# Shaping a minibinder against a DUF4111 domain-containing protein

A surface that mixes oily side chains with polar groups poses two problems at once. A binder has to cover the nonpolar parts closely, and it has to replace the hydrogen bonds that polar groups give up when they leave water. The site on this DUF4111 domain-containing protein from Bacillales was such a surface, with isoleucines and aromatic rings alongside serines, charged residues and exposed backbone. Every structure and binding outcome described here came from computation rather than experiment.

Target sequence: MLFGKVIKEVFKPIKNEYYMDSIMADINGAFEEIAENPVYYVLNLSRVLWYVRESVISSKKEAGEWTLHHFPSDYHSLIAQCLAKYRNELEDLNLDETMLFSYTEYMLKEIQCSNSEAASGKDER

Starting minibinder, 63 residues: MPPPFKTPELRKAAAKLLEEMQRIAKEYEPDTAEELFELALAQFPEIPPEFIFLVHVEYLRRN

Backbone model:
């Protein structure tokens, strides 16, 4: 291992909130940007919701698949296309912008509800 | 590079470990983020697990 000892000498531990802060930053501005970058925002919204609900740290692939199995079928075509594009199995997206904004609104609302429940109901680790 | 990689030494180590995680992902094709993380822990036992975790978070952002 070329650099393990150096890391131990200079690295200091980081707080548990780091992952949450990172993934919330990834969805900042989703309403403004999702139409131009749907794969990124559709799948990152899924990553955030899964973490907030179940404390699962996930890839975009996993989170998209979780959303397909656990949420309203109205969004299945949207999520499935984004997953296929992410995997390079689809060349062109055929997405309705109204559906993109509806998905964004739905997911942000669910994320906010889950955050409020976690903050008010959670006391210990 | 994100805030926890504040020194040139840490940023260089993080960049190298990101490359190693990409290689592990391609080579082993783990099904989950957790499996990739466990593979990285196993291949780099001398690296503090918390540092591996922080690099893994950045990996998930980029990939």
């Amino acid at each position: 291992m070329l650099f393990g000892k150096v890391i131990k000498e200079v690295f200091k531990p980081i707080k548990n909130e780091y992952y949450m802060d990172s993934i919330m930053a990834d969805i900042n501005g989703a309403f403004e940007e999702i139409a131009e970058n749907p794969v990124y925002y559709v799948l990152n919204l899924s990553r955030v919701l899964w973490y907030v609900r179940e404390s699962v740290i996930s890839s975009k692939k996993e989170a998209g698949e979780w959303t397909l199995h656990h949420f309203p079928s109205d969004y299945h075509s949207l999520i499935a296309q984004c997953l296929a594009k992410y995997r390079n199995e689809l060349e062109d997206l055929n997405l309705d912008e109204t559906m993109l904004f509806s998905y964004t609104e739905y997911m942000l609302k669910e994320i906010q509800c889950s955050n409020s429940e976690a903050a008010s109901g959670k006391d210990e680790r | 590079m994100p805030p926890p990689f504040k020194t040139p030494e840490l940023r260089k180590a993080a960049a190298k470990l990101l490359e190693e995680m990409q290689r592990i992902a391609k080579e082993y094709e783990p099904d989950t983020a957790e499996e990739l993380f466990e593979l990285a822990l196993a291949q780099f036992p001398e690296i503090p697990p918390e540092f591996i975790f922080l690099v893994h978070v950045e990996y998930l952002r980029r990939n």

In the starting model, binder helix 1 lay against target F3, V6, I7, V10 and F11, and the start of helix 2 met target S58 and E62. Helix 3 ran from target I7 and F11, past Y18 and Y19, to the segment from I57 to K60. Each candidate was made by mutating the template, meaning the best binder design up to that point.

## D31->E

Binder loop residue D31 only grazed target K61 and E62. In the prediction, the D31->E variant looked like neither a better nor a worse binder than the template, and it was not kept. The longer acid brushed target E62 alone, so keeping the same charge at the rim probably changed little.

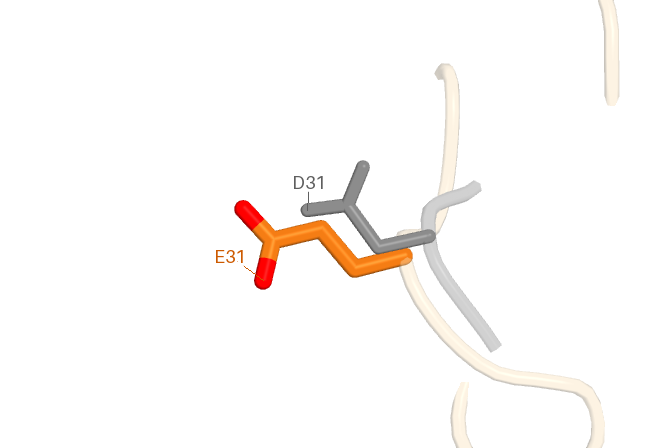
D31->E, with the old side chain gray and the new one orange; target residues, blue in the close-ups, are too distant to appear here. Here and below, any dashes link polar atoms that lie close in one sampled model; only those that persist from model to model count as bonds in the text.

## F44->W

F44, in a binder loop, had no lasting contact with the target. F44->W left the design an equally good predicted binder, and the template stood. Tryptophan found no steady partner either, which suggested that its extra aromatic surface went unused.

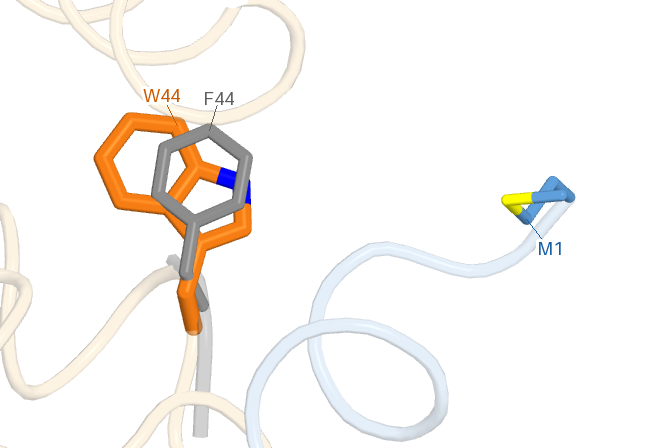
F44->W, shown with target M1.

## M1->P, L54->A and H56->F

In binder helix 3, L54 rested against target F11, I14 and Y18, while neither H56 nor the terminal M1 engaged the target steadily. Together, the three mutations appeared to boost predicted binding, and this candidate became the template.

P1 now met target D21 and S22, F56 lay against target I57, and A54 only skimmed the leucine's former partners. Binder P4 and F5 gained contact with target F11, while binder I47 loosened from target I7. The phenyl ring may have covered exposed hydrocarbon while alanine let its neighbors settle, but the gain could not be assigned to any one mutation.

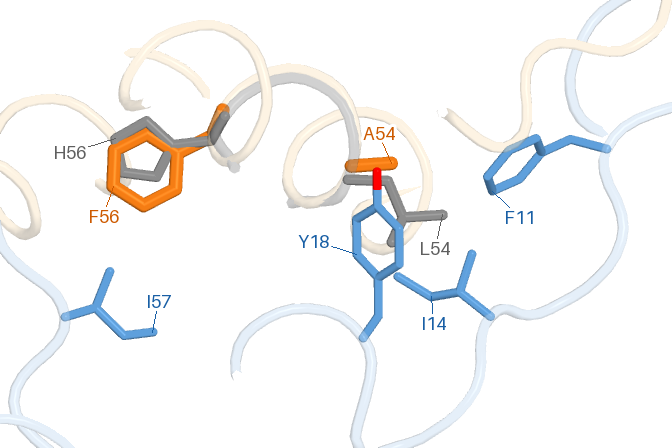
L54->A and H56->F, with target F11, I14, Y18 and I57.

## N63->Y

The binder's last residue, N63, made a backbone hydrogen bond to target Y86. As for N63->Y, the design ended up binding about as well as before in the model, so asparagine stayed. Tyrosine made the same bond, as might be expected of an interaction that ran through the main chain.

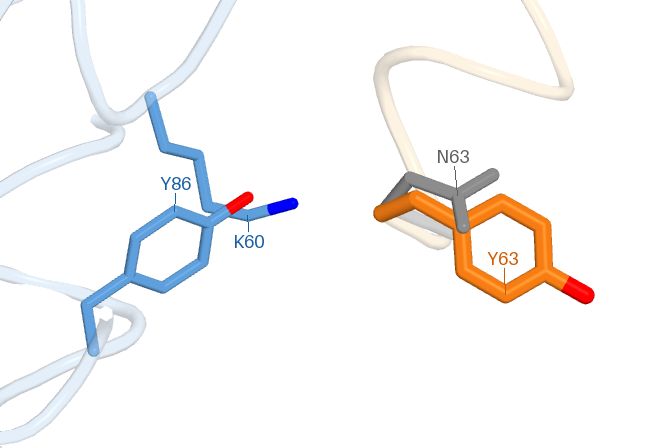
N63->Y, with target K60 and Y86.

## F53->T

F53 of binder helix 3 nestled against target I14, Y19 and I57. When it was changed to threonine, predicted binding went down sharply, and the mutation was discarded. T53 retained only target I14, the binder shifted, and its P1 and P4 lost contacts. A short, partly polar side chain probably could not span the nonpolar groups that the ring had bridged.

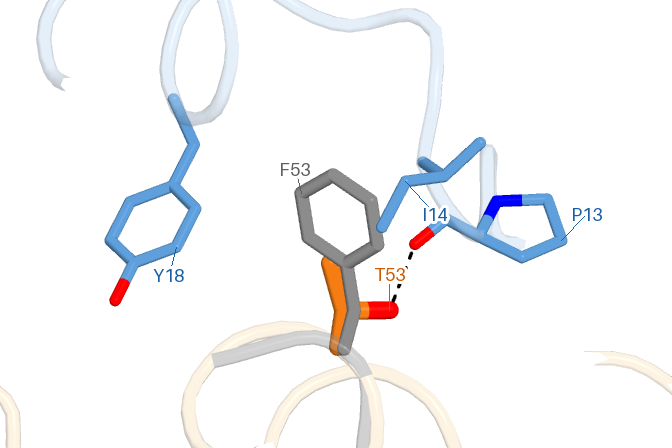
F53->T, with target P13, I14 and Y18 and the old binder laid onto the new pose.

## A33->L

A33, in binder helix 2, sat against target S58 and made a backbone hydrogen bond to target E62. With A33->L in place, the binder was predicted to underperform the template by a wide margin, and alanine was retained. The candidate could not be placed reliably, so no contacts were available to explain the loss. Leucine may have been too bulky for a spot where the backbone approached the target so closely.

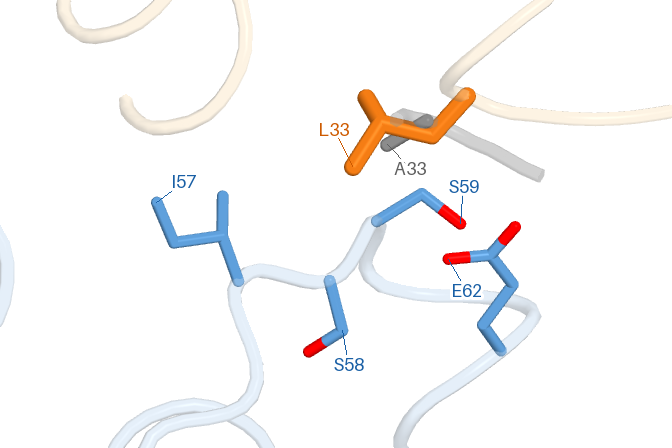
A33->L, with target I57, S58, S59 and E62.

## F56->V

F56 in binder helix 3 leaned on target I57. The F56->V variant looked like a far worse binder than the template in the prediction and was set aside. No trustworthy arrangement of the complex emerged. Valine is also nonpolar, so its shorter reach or its lower tendency to form helices was the likelier cause.

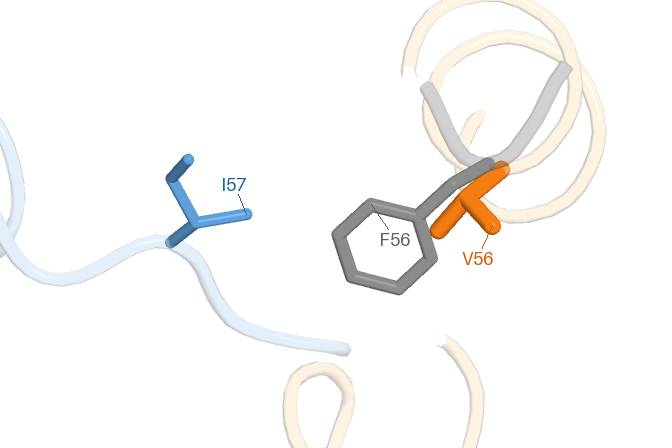
F56->V, with target I57.

## F51->W

Binder F51, also in helix 3, covered target I7 and F11. F51->W left the design a weaker predicted binder, and phenylalanine stayed. W51 had no stable contact in a shifted complex, where binder L41 and P49 met target F11 and binder P4 lost both F11 and I14. The larger ring presumably did not fit the original space.

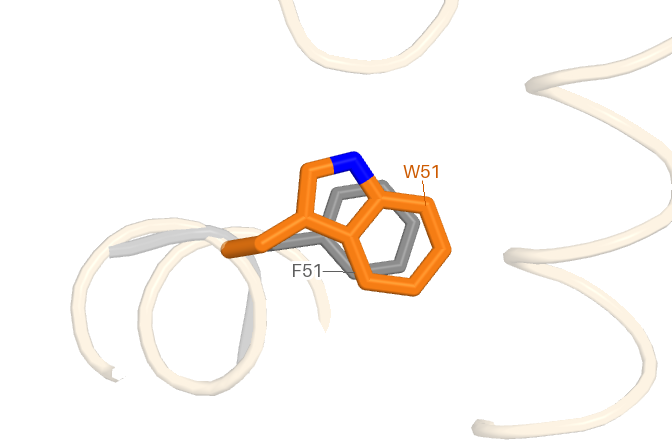
F51->W, with the old binder laid onto the new pose and no target residue near enough to draw.

## P48->N

Binder loop residue P48 touched target I7 and K8. By computation, P48->N appeared to be neutral, and the template was unchanged. Asparagine made no persistent contact with the target, which implied that the proline's contacts had contributed little.

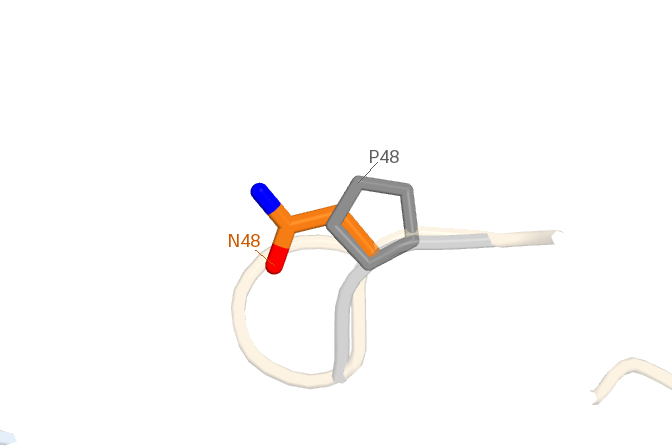
P48->N, with the old binder laid onto the new pose and no target residue within drawing range.

## L60->H

L60 of binder helix 3 lay along target S58 and S59, with a backbone hydrogen bond to target K60. As for L60->H, the design ended up binding worse in the model and was dropped. Histidine kept that bond and target S59 but lost S58, and binder R61 lost its own backbone bond to target K60. The flat, polar ring may have followed this segment less closely than leucine did.

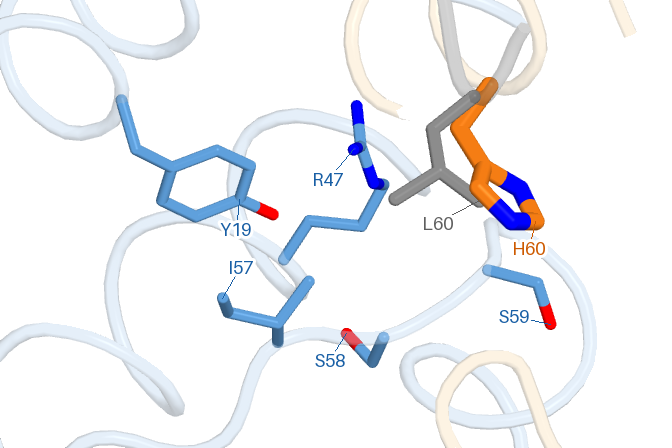
L60->H, with target Y19, R47, I57, S58 and S59.

## P4->M, F5->H and P48->W

In the binder's loops, P4 contacted target F11, I14 and Y18, F5 contacted target F11, and P48 met target I7 and K8. When all three were mutated, predicted binding went down, and none of the mutations was kept.

M4 merely brushed target Y18, H5 and W48 had no steady partners, and binder L10 and F51 lost target V10 and F11, respectively. Poorer coverage of target F11 was a plausible cause, although the mutations' separate effects were unresolved.

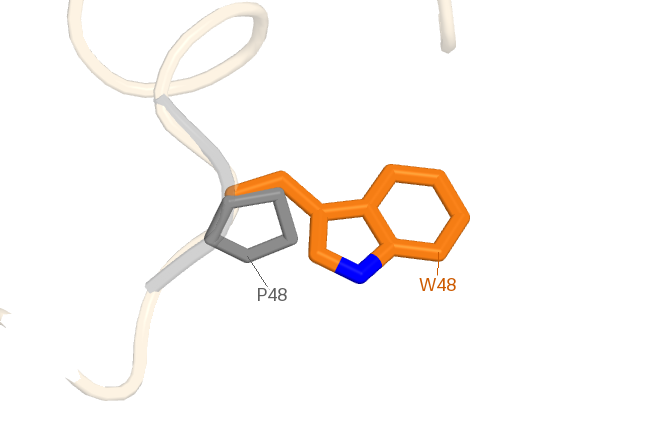
P48->W, with the old binder laid onto the new pose and no target residue close enough to show.

## P4->I, I47->E and E50->I

Binder P4 touched target F11, I14 and Y18, loop residue I47 grazed target G4 and I7, and E50 in helix 3 lay against target F11. With these mutations in place, the binder was predicted to underperform the template, which was retained.

I50 reached target F11 and I14, but I4 only skimmed target Y18 and E47 made no lasting contact. The binder moved, and its P1, F5 and L10 lost contacts. These losses seemed to outweigh any benefit of added hydrocarbon at position 50.

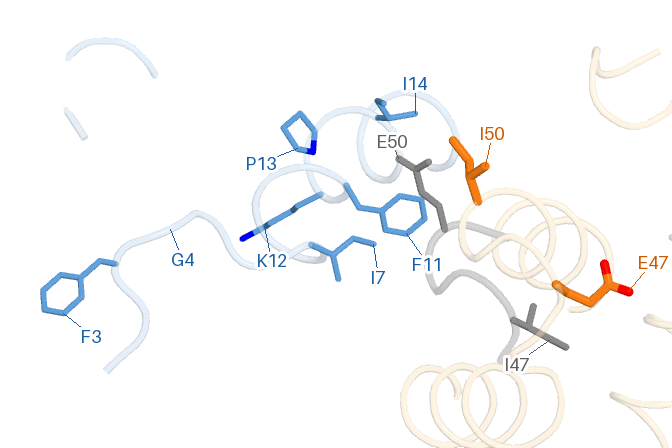
E50->I and I47->E, with target residues including G4, I7, F11 and I14.

## T32->Q, A33->E and I47->M

Binder loop residue T32 touched target E62, A33 met target S58 and bonded through its backbone to E62, and I47 lightly contacted target G4 and I7. The combination appeared to compromise predicted binding severely and was rejected.

Q32 grazed target E62, and M47 had no steady partner. E33 formed a hydrogen bond to target S59, but it lost the backbone bond and placed its negative charge near target E62, and the binder shifted. Crowding and repulsion were plausible causes, though position 33 was not changed alone.

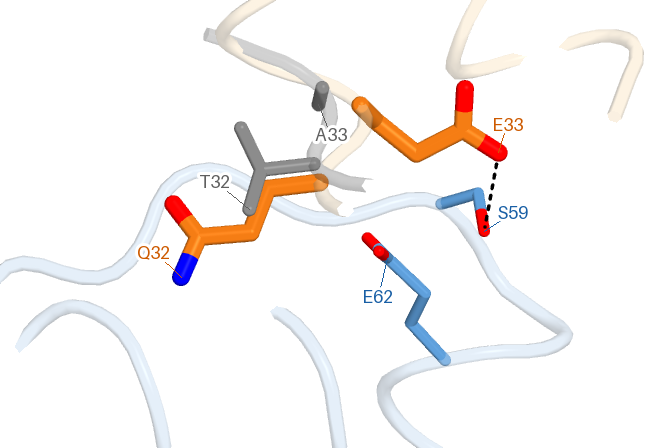
A33->E and T32->Q, with target S59 and E62 and the old binder laid onto the new pose.

## F53->Y

Binder F53 bridged target I14, Y19 and I57. F53->Y left the design a weaker predicted binder and was not adopted. Tyrosine held both isoleucines but lost target Y19, while binder P4 and P48 lost target I14 and K8, respectively. The added hydroxyl probably disturbed a close nonpolar fit, though keeping the ring cost less than threonine had.

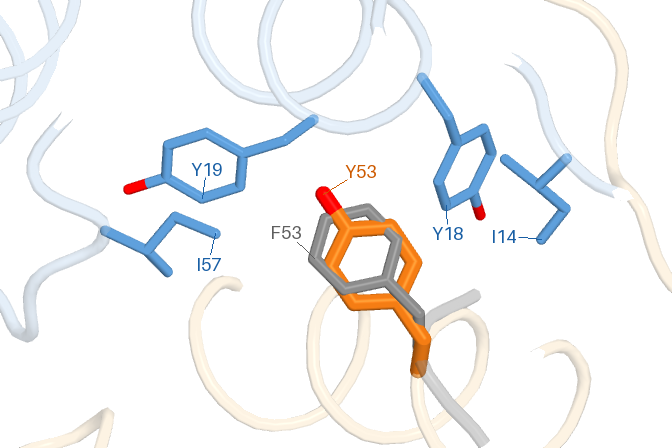
F53->Y, with target I14, Y18, Y19 and I57.

## A13->S, F53->Y and A54->S

A13 in binder helix 1 touched target I7, F53 met target I14, Y19 and I57, and A54 skimmed target F11, I14 and Y18. With a hydroxyl added at each position, predicted binding appeared to suffer, and the template stood.

In the displaced complex, S13 had no steady contact and S54 touched target Y18. Y53 lay against target K15 and Y18 and hydrogen-bonded to the K15 backbone. That bond apparently did not repay the lost nonpolar contacts. Since F53->Y had been unfavorable alone, the serines were not necessarily at fault.

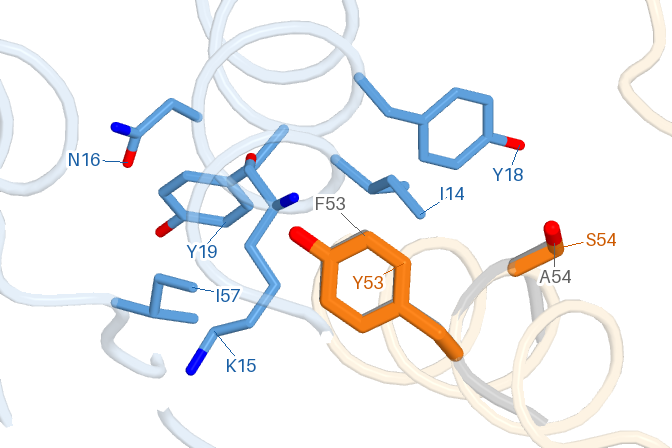
F53->Y and A54->S, with target I14, K15, N16, Y18, Y19 and I57 and the old binder laid onto the new pose.

## E34->M

E34 in binder helix 2 made a hydrogen bond to the backbone of target I57. As for E34->M, the design ended up binding better in the model and became the template. Methionine gave up the bond and rested against target I57, which binder F53 and F56 also contacted. Partly burying a carboxylate carries a desolvation cost, so a flexible nonpolar chain probably suited this neighborhood better.

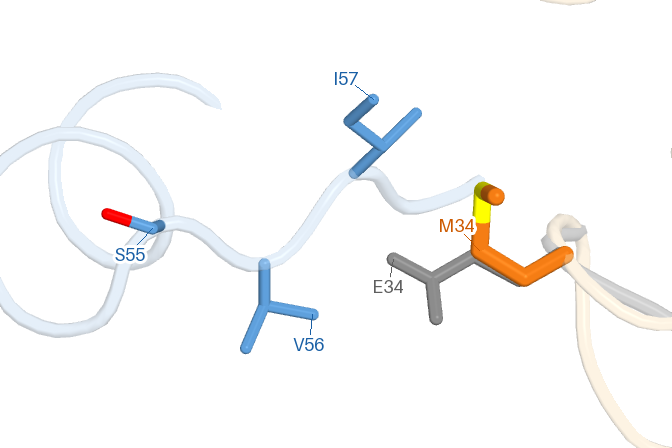
E34->M, with target S55, V56 and I57.

## A33->P, V57->A and L60->Y

Binder A33 engaged target S58 and E62, V57 in helix 3 lay against target Y18 and Y19, and L60 engaged target S58, S59 and K60. When these mutations were made, predicted binding fell steeply, and the candidate was discarded.

Its position on the target was too uncertain for contacts to be read. Proline lacks a backbone NH, alanine offers less surface than valine, and tyrosine needs more room than leucine, so any of the three could have contributed.

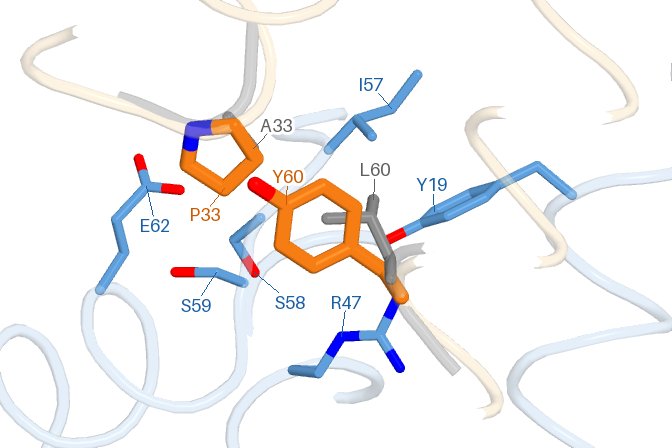
L60->Y and A33->P, with target Y19, R47, I57, S58, S59 and E62 and the variant laid onto the earlier design's pose.

## L60->M

Binder L60 contacted target S58 and S59 and bonded through its backbone to target K60. The L60->M variant looked like a worse binder than the template in the prediction, so leucine stayed. Methionine preserved the bond but traded the serines for target Y19 and I57. Binder I47 gained target I7, and binder P1 lost target S22. As with histidine, contact with target S58 disappeared, suggesting that leucine's branched shape mattered.

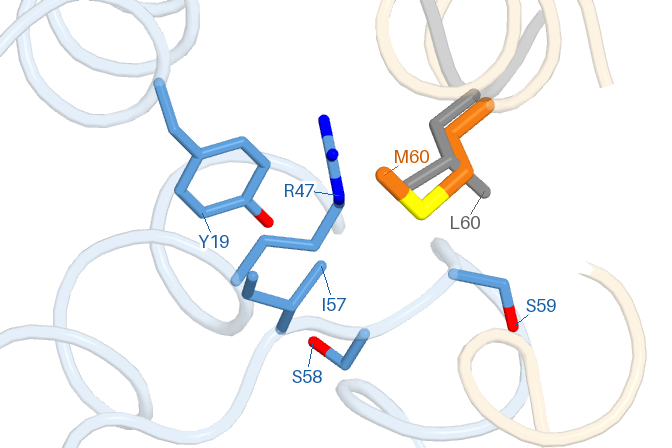
L60->M, with target Y19, R47, I57, S58 and S59.

## M34->E, A54->V and V57->I

Binder M34 rested on target I57, A54 lightly touched target F11, I14 and Y18, and V57 met target Y18 and Y19. The three mutations left the design a weaker predicted binder and were not kept.

E34 regained its hydrogen bond to the target I57 backbone, V54 pressed more closely on the alanine's partners, and the new binder isoleucine kept both target tyrosines. Binder P4 lost target I14. Undoing the favorable methionine probably explained at least part of the decline, leaving the role of the two larger side chains uncertain.

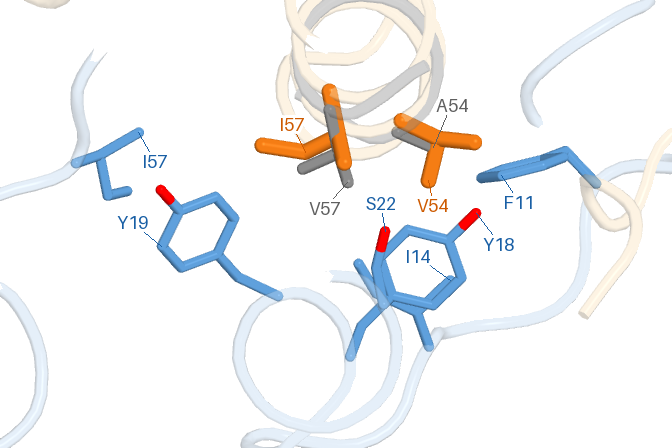
V57->I and A54->V, with target F11, I14, Y18, Y19, S22 and I57.

## The design with M1->P, E34->M, L54->A and H56->F

The best design carried these four mutations. It was predicted to bind far better than the starting minibinder, and its interface was modelled with confidence.

Final sequence: PPPPFKTPELRKAAAKLLEEMQRIAKEYEPDTAMELFELALAQFPEIPPEFIFAVFVEYLRRN

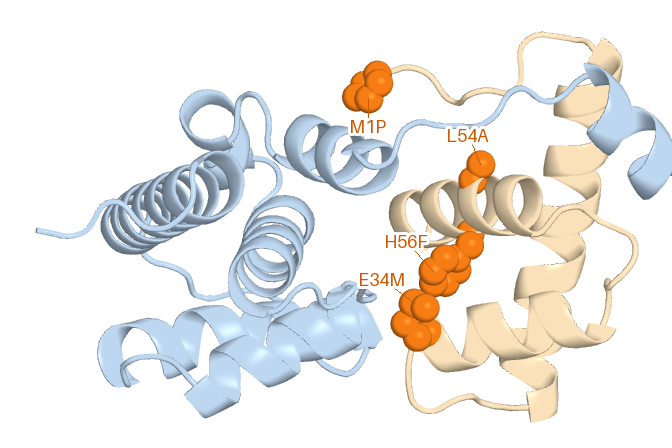
The whole final complex, with the target pale blue, the binder pale orange and the side chains that differ from the start as orange spheres.

## What the predictions favored for this target

The predictions favored a nonpolar cluster around target I57, made of binder M34, F53 and F56. Phenylalanine outperformed threonine and tyrosine at position 53, where it also reached target Y19, and it outperformed valine at 56. At 34, methionine was preferred to a hydrogen-bonding glutamate.

Along target S58 to E62, the models favored a small alanine at binder position 33 and a branched leucine at 60, both making backbone hydrogen bonds. Binder R61 added another such bond and a salt bridge to target D26, although it was never mutated.

The target's other nonpolar patch, from I7 and F11 to Y18 and Y19, was covered by binder P4, F5, L10, A13, F51 and V57. Phenylalanine fared better than tryptophan at 51, while support for P1, P4, F5 and a small residue at 54 came only from combined mutations. Binder positions 31, 44, 48 and 63 each tolerated the one substitution tested alone.

The changes to avoid, by these predictions, were extra bulk at binder positions 33 and 51, shorter side chains at 53 and 56, a hydroxyl at 53, histidine or methionine at 60, and probably an acid at 33 beside target E62.